# Reshaping a minibinder for thiamine-phosphate pyrophosphorylase

Our target was thiamine-phosphate pyrophosphorylase from Spirochaetaceae.

Target sequence: MSEKVHYEDNLFYLHTEISNIQNGLKLSIDSEFFASRIINQIFAIDAILNRHYLLLKENPYLIRRNDFLFSIQKLKTKLSKLIETVEEKKSFFSEKDTERFPELKRKMAAHLMDVQKIRKEISEKLESSSEDSSSLSSSEYELLMQSSEE

Starting binder: DEIRYQARGFIYFMRNYSVEQAKVSFVSMFDDDDEELGERIFDALLDFYRKNGSDEEKLKEIIRELKQ

Computed backbone of the complex, before any changes:
Amino acid sequence: MSEKVHYEDNLFYLHTEISNIQNGLKLSIDSEFFASRIINQIFAIDAILNRHYLLLKENPYLIRRNDFLFSIQKLKTKLSKLIETVEEKKSFFSEKDTERFPELKRKMAAHLMDVQKIRKEISEKLESSSEDSSSLSSSEYELLMQSSEE
Amino acid sequence: DEIRYQARGFIYFMRNYSVEQAKVSFVSMFDDDDEELGERIFDALLDFYRKNGSDEEKLKEIIRELKQ
């Protein structure tokens, strides 16, 4: 696939992948193939998501950057909840798979730190904003007012 | 902005997935507490899309109206 594929399209793809894994966990219990597949998919999503966040950090003046930061924050929150679900279902994973859980936990912690940084960045733009970008500010404000772990 | 992102997400999911998968993916962009709202928005967007195609500005207006 060309590197010119839309940044945004990859984010939409990640929403689909996380949803499918979450649904698979709800429906499937006892397959070692399924369990190992889930762990590998989470690592792949982690890598893609971190890459997309890095691109935003390196490009502070990117058009629609706030749209993408909002999306990244949501995706990182959803992935963190997925990792938590995997850990809660530890009894359904092999010993080989659960040996990878400490690494998953570190990735979850890193994503949650990034979420806090993103929320703070959005809050700072809201506080310093005096321009007519009020619709973006409203979206950022709505994000900050959400009370969940998300 | 979030409404623009959601309209573009709807278009992406409808172009790449079945209606059933597109709905699951679209609703996943909403917080868990807003799942029902996400489902209602998707159904309204789908009705418009089937009649009129992918008019991003109209899709955004529908989302805006349902979010109040």
């Amino acid at each position: 696939m060309s590197e010119k594929v839309h940044y945004e399209d990859n984010l939409f793809y990640l929403h689909t992948e996380i949803s499918n894994i979450q649904n698979g966990l709800k429906l499937s219990i006892d397959s070692e193939f399924f369990a190992s597949r889930i762990i590998n998919q989470i690592f792949a999503i982690d890598a893609i998501l971190n890459r997309h966040y890095l691109l935003l950090k390196e490009n502070p003046y990117l058009i629609r950057r706030n749209d993408f930061l909002f999306s990244i924050q949501k995706l990182k929150t959803k992935l963190s909840k997925l990792i938590e679900t995997v850990e809660e279902k530890k009894s359904f994973f092999s010993e080989k798979d659960t040996e990878r859980f400490p690494e998953l936990k570190r990735k979850m912690a890193a994503h949650l730190m990034d979420v806090q940084k993103i929320r703070k960045e959005i809050s700072e733009k809201l506080e310093s904003s005096s321009e007519d970008s009020s619709s973006l500010s409203s979206s950022e404000y709505e994000l900050l007012m959400q009370s969940s772990e998300e | 902005d979030e409404i623009r992102y959601q309209a573009r997400g709807f278009i992406y999911f409808m172009r790449n997935y079945s209606v059933e998968q597109a709905k699951v993916s679209f609703v996943s962009m909403f917080d868990d507490d807003d799942e029902e709202l996400g489902e209602r928005i998707f159904d309204a967007l789908l009705d418009f899309y089937r009649k009129n195609g992918s008019d991003e500005e109209k899709l955004k207006e529908i989302i805006r109206e349902l979010k109040q």

Every structure and outcome here was computed, with no binding experiment behind it.

## The second helix and its loop

We began with four binder substitutions: E to L at position 2, Q to N at 21, S to H at 25 and F to L at 30. E2 had rested on target F70, while Q21, S25 and the F30 backbone had hydrogen-bonded to target N20, T16 and K78, respectively. The result was a predicted loss. H25 found target S19, but those original hydrogen bonds disappeared, probably costing more than the new one repaid.

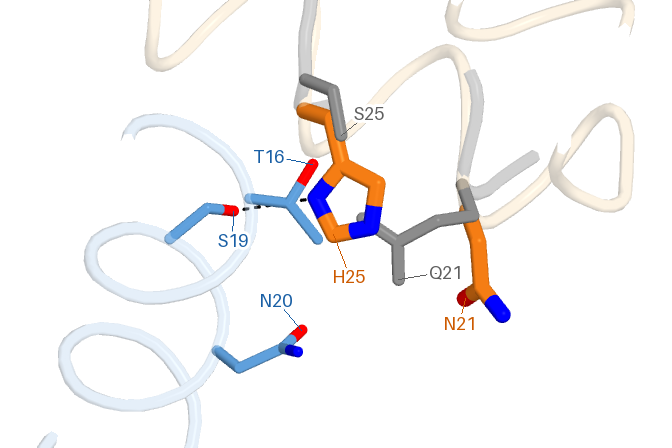
S to H at position 25 and Q to N at 21 beside target T16, S19 and N20, with old side chains gray, new ones orange and target residues blue. In every panel, a dashed line is a polar contact in that particular model; the description keeps to bonds found in a majority of the models.

Next came F to P at position 30 and D to S at 31, where the loop had held target K78 through its backbone and K74 through a salt bridge. Predicted binding fell sharply, and no reliable pose emerged. Proline may have distorted the loop, while serine gave up a complementary charge.

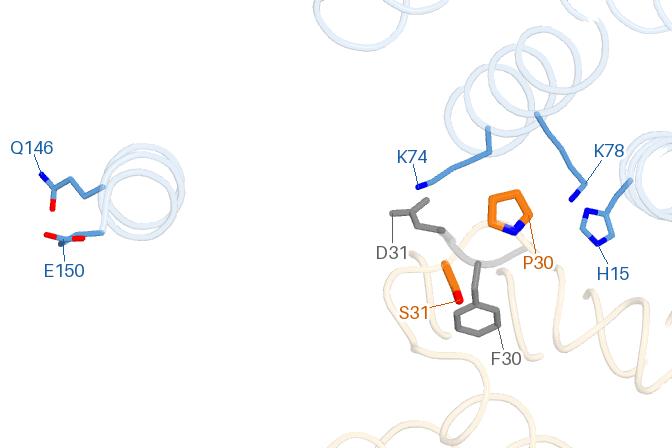
F to P at position 30 and D to S at 31, near target K74 and K78.

The following step paired S to N at position 28, which had only grazed the target, with E to K at 57, which had no lasting contact. A predicted gain made this the working design. N28 hydrogen-bonded to target H15 and Q22 and nestled against H15, S19 and K78. Its longer amide was a plausible cause, although neither substitution was tested alone.

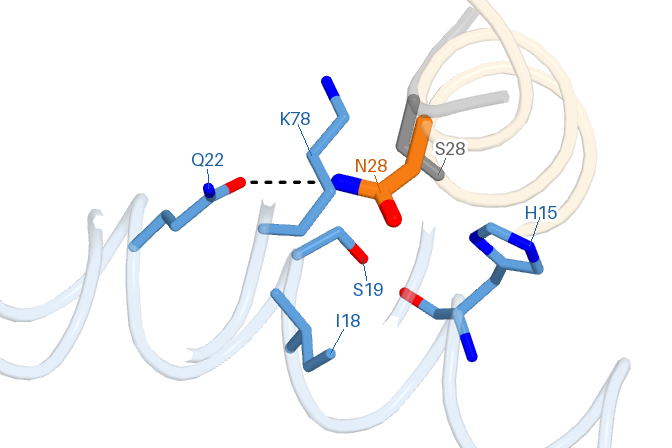
S to N at position 28, among target H15, S19, Q22 and K78.

## The first helix and the amino terminus

Now we came to Y to R at position 5 and F to Y at 13. Both old rings had touched target F12, and Y5 had also met target E8, L11 and S71. The variant was predicted to bind far more weakly and could not be placed with confidence. Arginine perhaps suited this partly hydrophobic patch poorly.

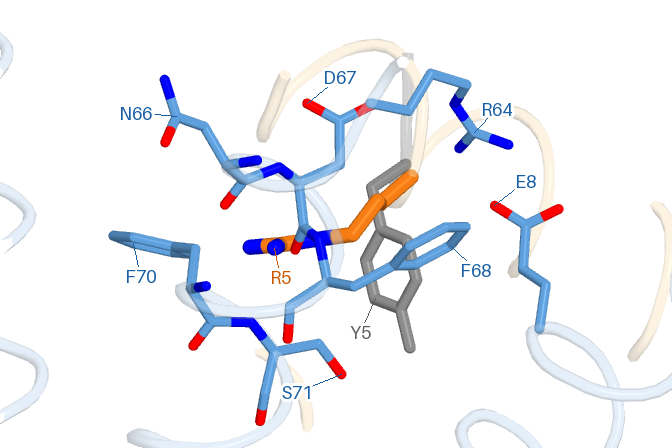
Y to R at position 5, overlaid on the earlier pose near target E8, R64 and S71.

At the chain's tip, D to Y at position 1 and E to P at 2 replaced residues touching target D67 and F70, respectively. A large predicted loss followed, without a dependable pose. Proline lacks a backbone NH, so it may have disturbed hydrogen bonding there.

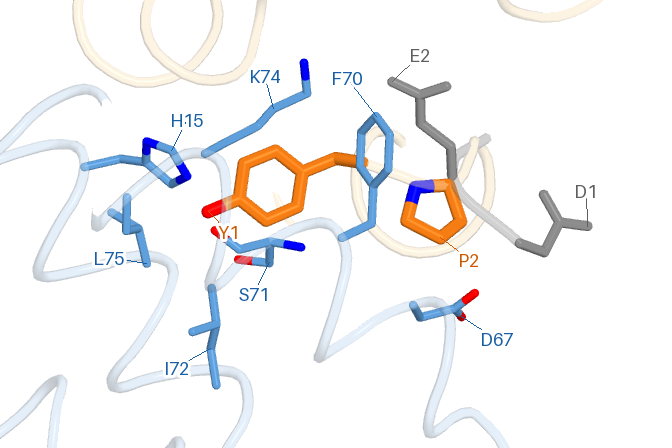
D to Y at position 1 and E to P at 2, overlaid on the earlier pose near target D67 and F70.

What about G to K at position 9, where glycine had just brushed target F12? Modelled binding weakened greatly, and the placement became uncertain. There was probably too little room for lysine.

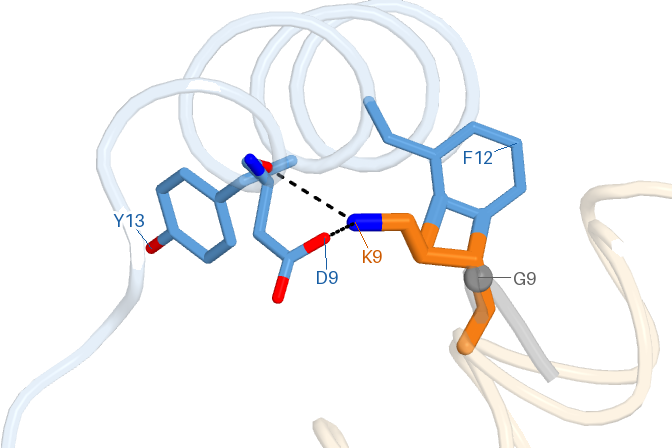
G to K at position 9, beside target D9, F12 and Y13.

Y to F at position 5 removed the hydroxyl that had hydrogen-bonded to target S71. This variant was predicted to bind more tightly and became the working design. The ring still lay against target E8, L11, F12 and S71, suggesting that the hydrogen bond had not repaid the cost of taking the hydroxyl out of water.

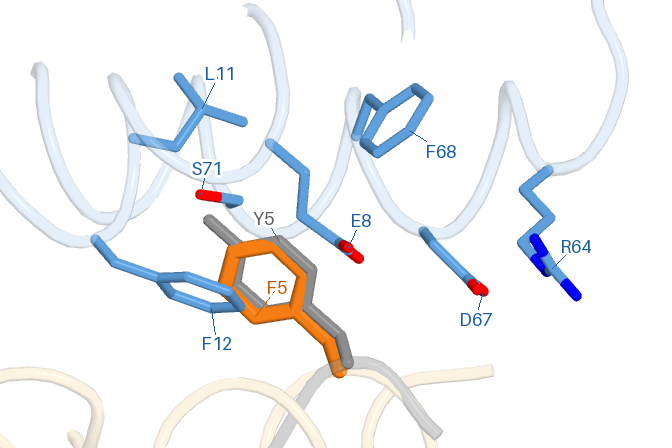
Y to F at position 5, among target E8, L11, F12 and S71.

Then came E to L at position 2, Y to L at 12, Q to E at 21 and D to N at 32. On the target, E2 had by now paired with K74, position 12 had touched D9 and F12, Q21 had bonded to N20, and D32 had paired with K78 and K81. The predicted loss was large, leaving no trustworthy pose. Removing acids opposite lysines may have contributed.

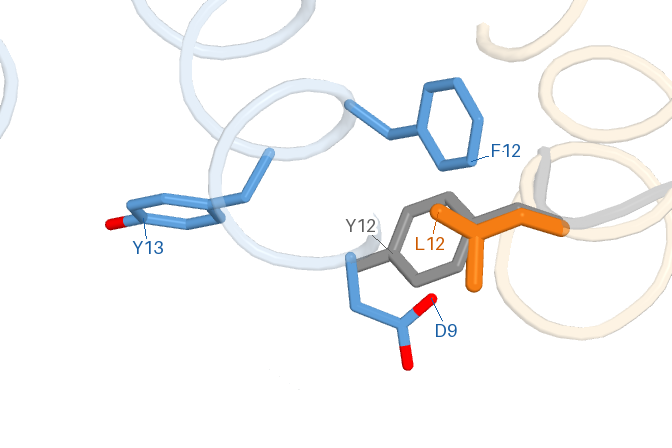
Y to L at position 12, overlaid on the earlier pose near target D9 and F12.

F to D at position 13 exchanged a ring lying on target F12 for an acid. Binding was predicted to be much weaker, with no settled arrangement. A charge was presumably a poor partner for that nonpolar surface.

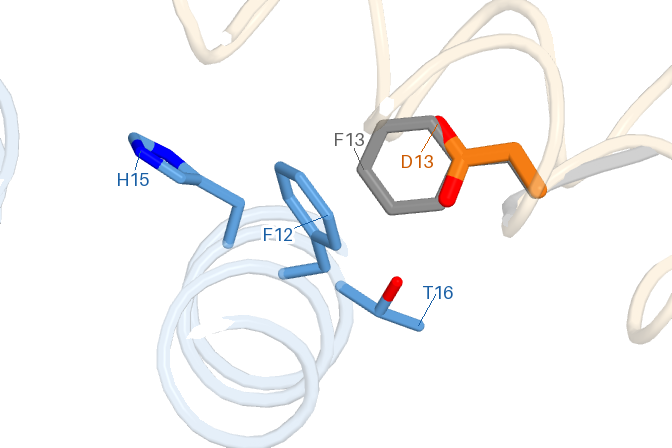
F to D at position 13, overlaid on the earlier pose near target F12, H15 and T16.

The next step combined D to S at position 1, E to Y at 2, R to T at 4 and K to M at 67. The D1 backbone had bonded to target D67, E2 had paired with target K74, and R4 had paired with target D67 while lying against R64. Binder K67 had no stable partner.

Together they gave a predicted gain, and all entered the working design. S1 kept the backbone bond, while Y2 added its own to target D67 and spread across F70, S71 and K74. T4 touched target R64 without a competing positive charge. Broader packing and less repulsion may both have helped.

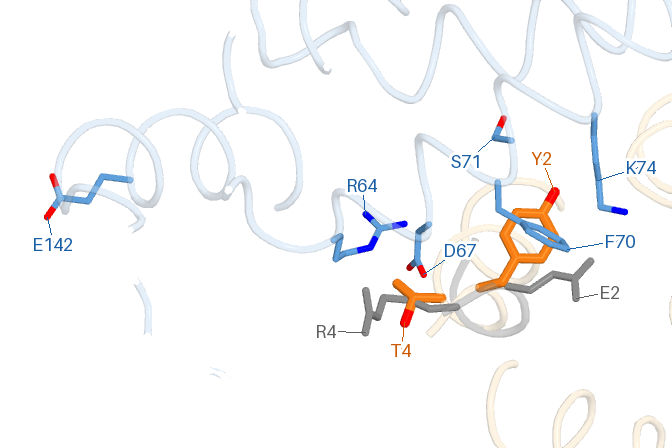
E to Y at position 2 and R to T at 4, near target R64, D67, F70 and K74.

## Across both helices

Another step brought Y to F at position 2, F to H at 5, Q to H at 21 and D to Q at 31. The old rings had covered the patches around target F70 and F12, while Q21 and D31 had held target N20 and K74. Predicted binding dropped steeply, and the pose was unresolved. A more polar ring at 5 and the missing acid at 31 were both suspects.

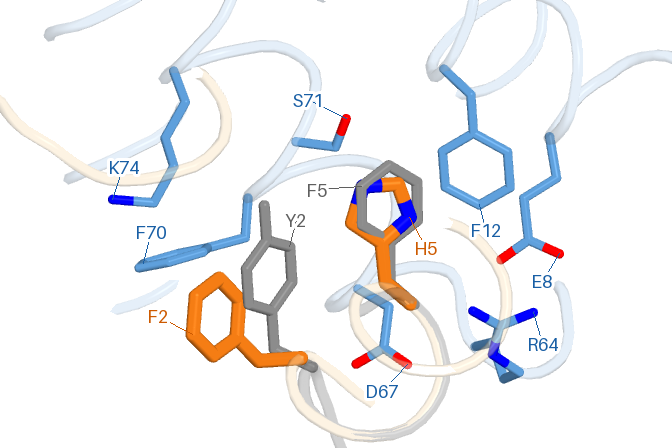
F to H at position 5 and Y to F at 2, overlaid on the earlier pose near target F12 and F70.

We then had Y to W at position 17, N to Q at 28, M to Y at 29 and E to K at 56. Y17 had touched target T16, N28 had bonded to target H15 and Q22, and M29 had covered target F12 and H15. E56 had no regular contact. This was a large predicted loss with no credible pose, perhaps because the bulkier side chains crowded the interface.

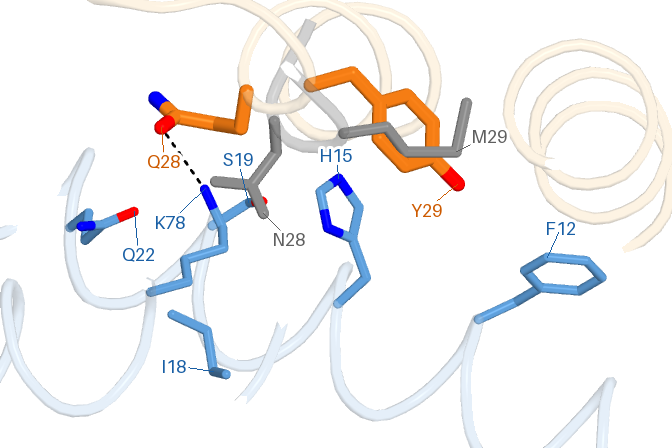
N to Q at position 28 and M to Y at 29, near target F12, H15 and Q22.

S to D at position 25 and D to R at 32 altered the partners of target T16 and of target K78 and K81, respectively. The pair was predicted to bind far more weakly, its placement unclear. Arginine facing lysines probably turned attraction into repulsion, though D25 could also have mattered.

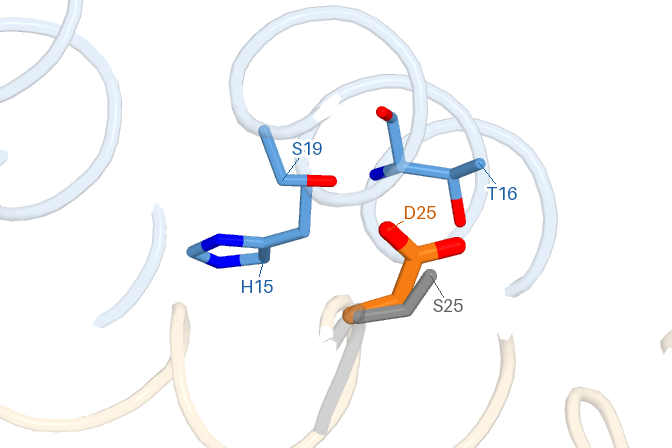
S to D at position 25, overlaid on the earlier pose near target H15, T16 and S19.

## The rings around target F12 and F70

F to Y at position 5 restored the hydroxyl on the ring facing target E8, L11, F12 and S71. A large predicted loss resulted. The binder shifted, Y5 lost steady contact, and binder Y2, T4 and R8 each lost an interaction. This again suggested a preference for a nonpolar ring, though the contacts did not explain why earlier designs had accommodated tyrosine.

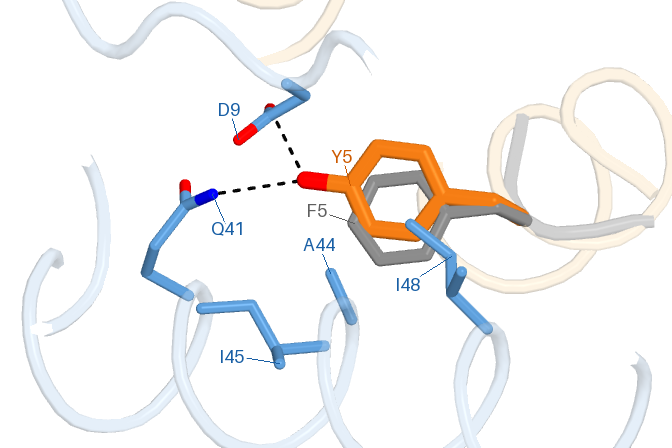
F to Y at position 5, with the old binder overlaid on the new pose near target D9, Q41, I45 and I48.

F to Y at position 13 came with F to M at 30, at sites that had contacted target F12 and K78, respectively. The variant was predicted to bind more weakly. Binder Y13 gained a hydrogen bond to the target F12 backbone, but M30 merely skimmed target K74, and hydrogen bonds to target K78, D67 and N20 vanished. Those losses apparently outweighed the additions.

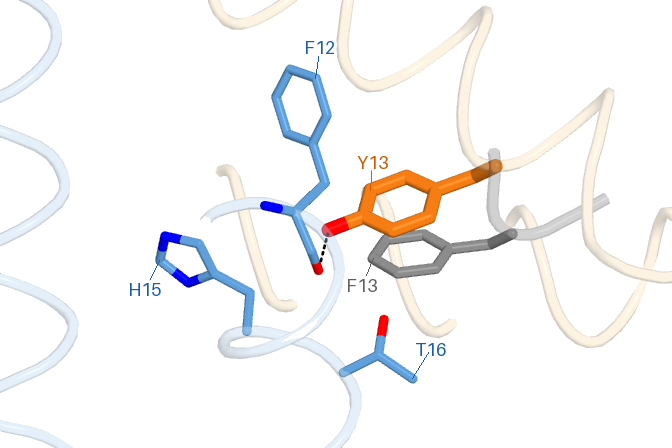
F to Y at position 13, beside target F12, H15 and T16.

F to W at position 5 enlarged the ring seated against target L11 and F12. Computed binding was far weaker, with no convincing pose. The indole was probably too bulky for the site.

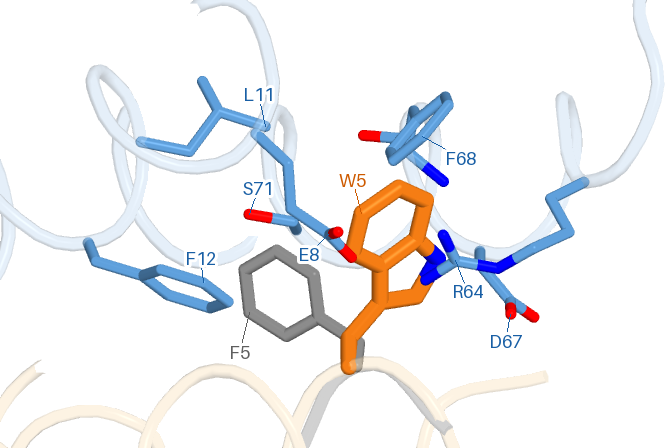
F to W at position 5, overlaid on the earlier pose near target L11, F12 and S71.

Y to N at position 2 and Y to F at 12 changed one ring lying across target F70, S71 and K74 and another touching target D9 and F12. Predicted binding was about level, so the working design stayed. N2 touched only target F70, and contacts from binder S1 and T4 lapsed. Position 12 kept its partners, and binder F5 reached target H15, possibly compensating.

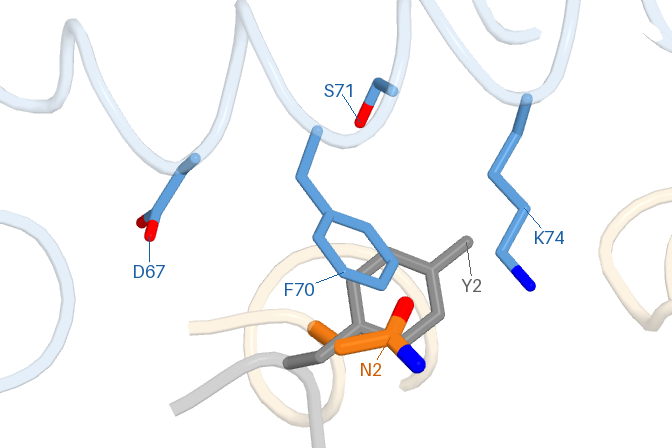
Y to N at position 2, near target D67, F70, S71 and K74.

## The whole interface

The best design carried S1, Y2, T4, F5, N28, K57 and M67. It was predicted to bind far more tightly than the starting binder, with a confidently modelled interface.

Final binder: SYITFQARGFIYFMRNYSVEQAKVSFVNMFDDDDEELGERIFDALLDFYRKNGSDEKKLKEIIRELMQ

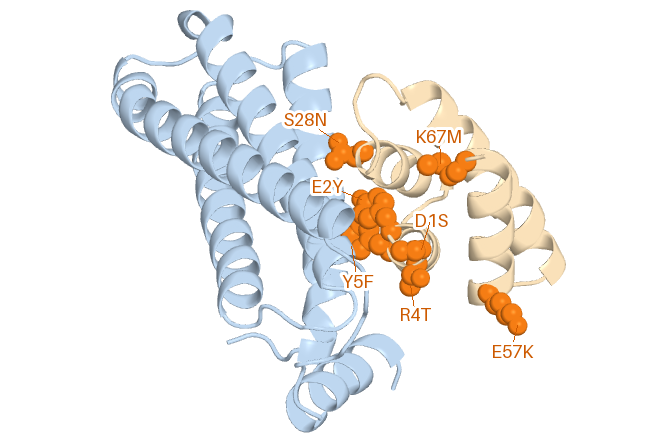
The final complex, with the target pale blue, the binder pale orange and the substituted side chains as orange spheres.

So what did this target want? The predictions favored hydrophobic packing around target F12, supplied by binder F5, F13, M29 and an aromatic ring at 12, with tiny glycine at 9. The clearest preference was for phenylalanine at 5, over both tyrosine and tryptophan.

Around that core, on evidence from combined substitutions, they favored neutral hydrogen-bonding residues at binder positions 21, 25 and 28, and acids at 31 and 32 facing the target's lysines. Uncharged T4 suited the spot beside target R64, while binder Y2 packed broadly but appeared replaceable. They argued against charge in the core, extra bulk at close contacts, and disturbing the loop that held target K74, K78 and K81.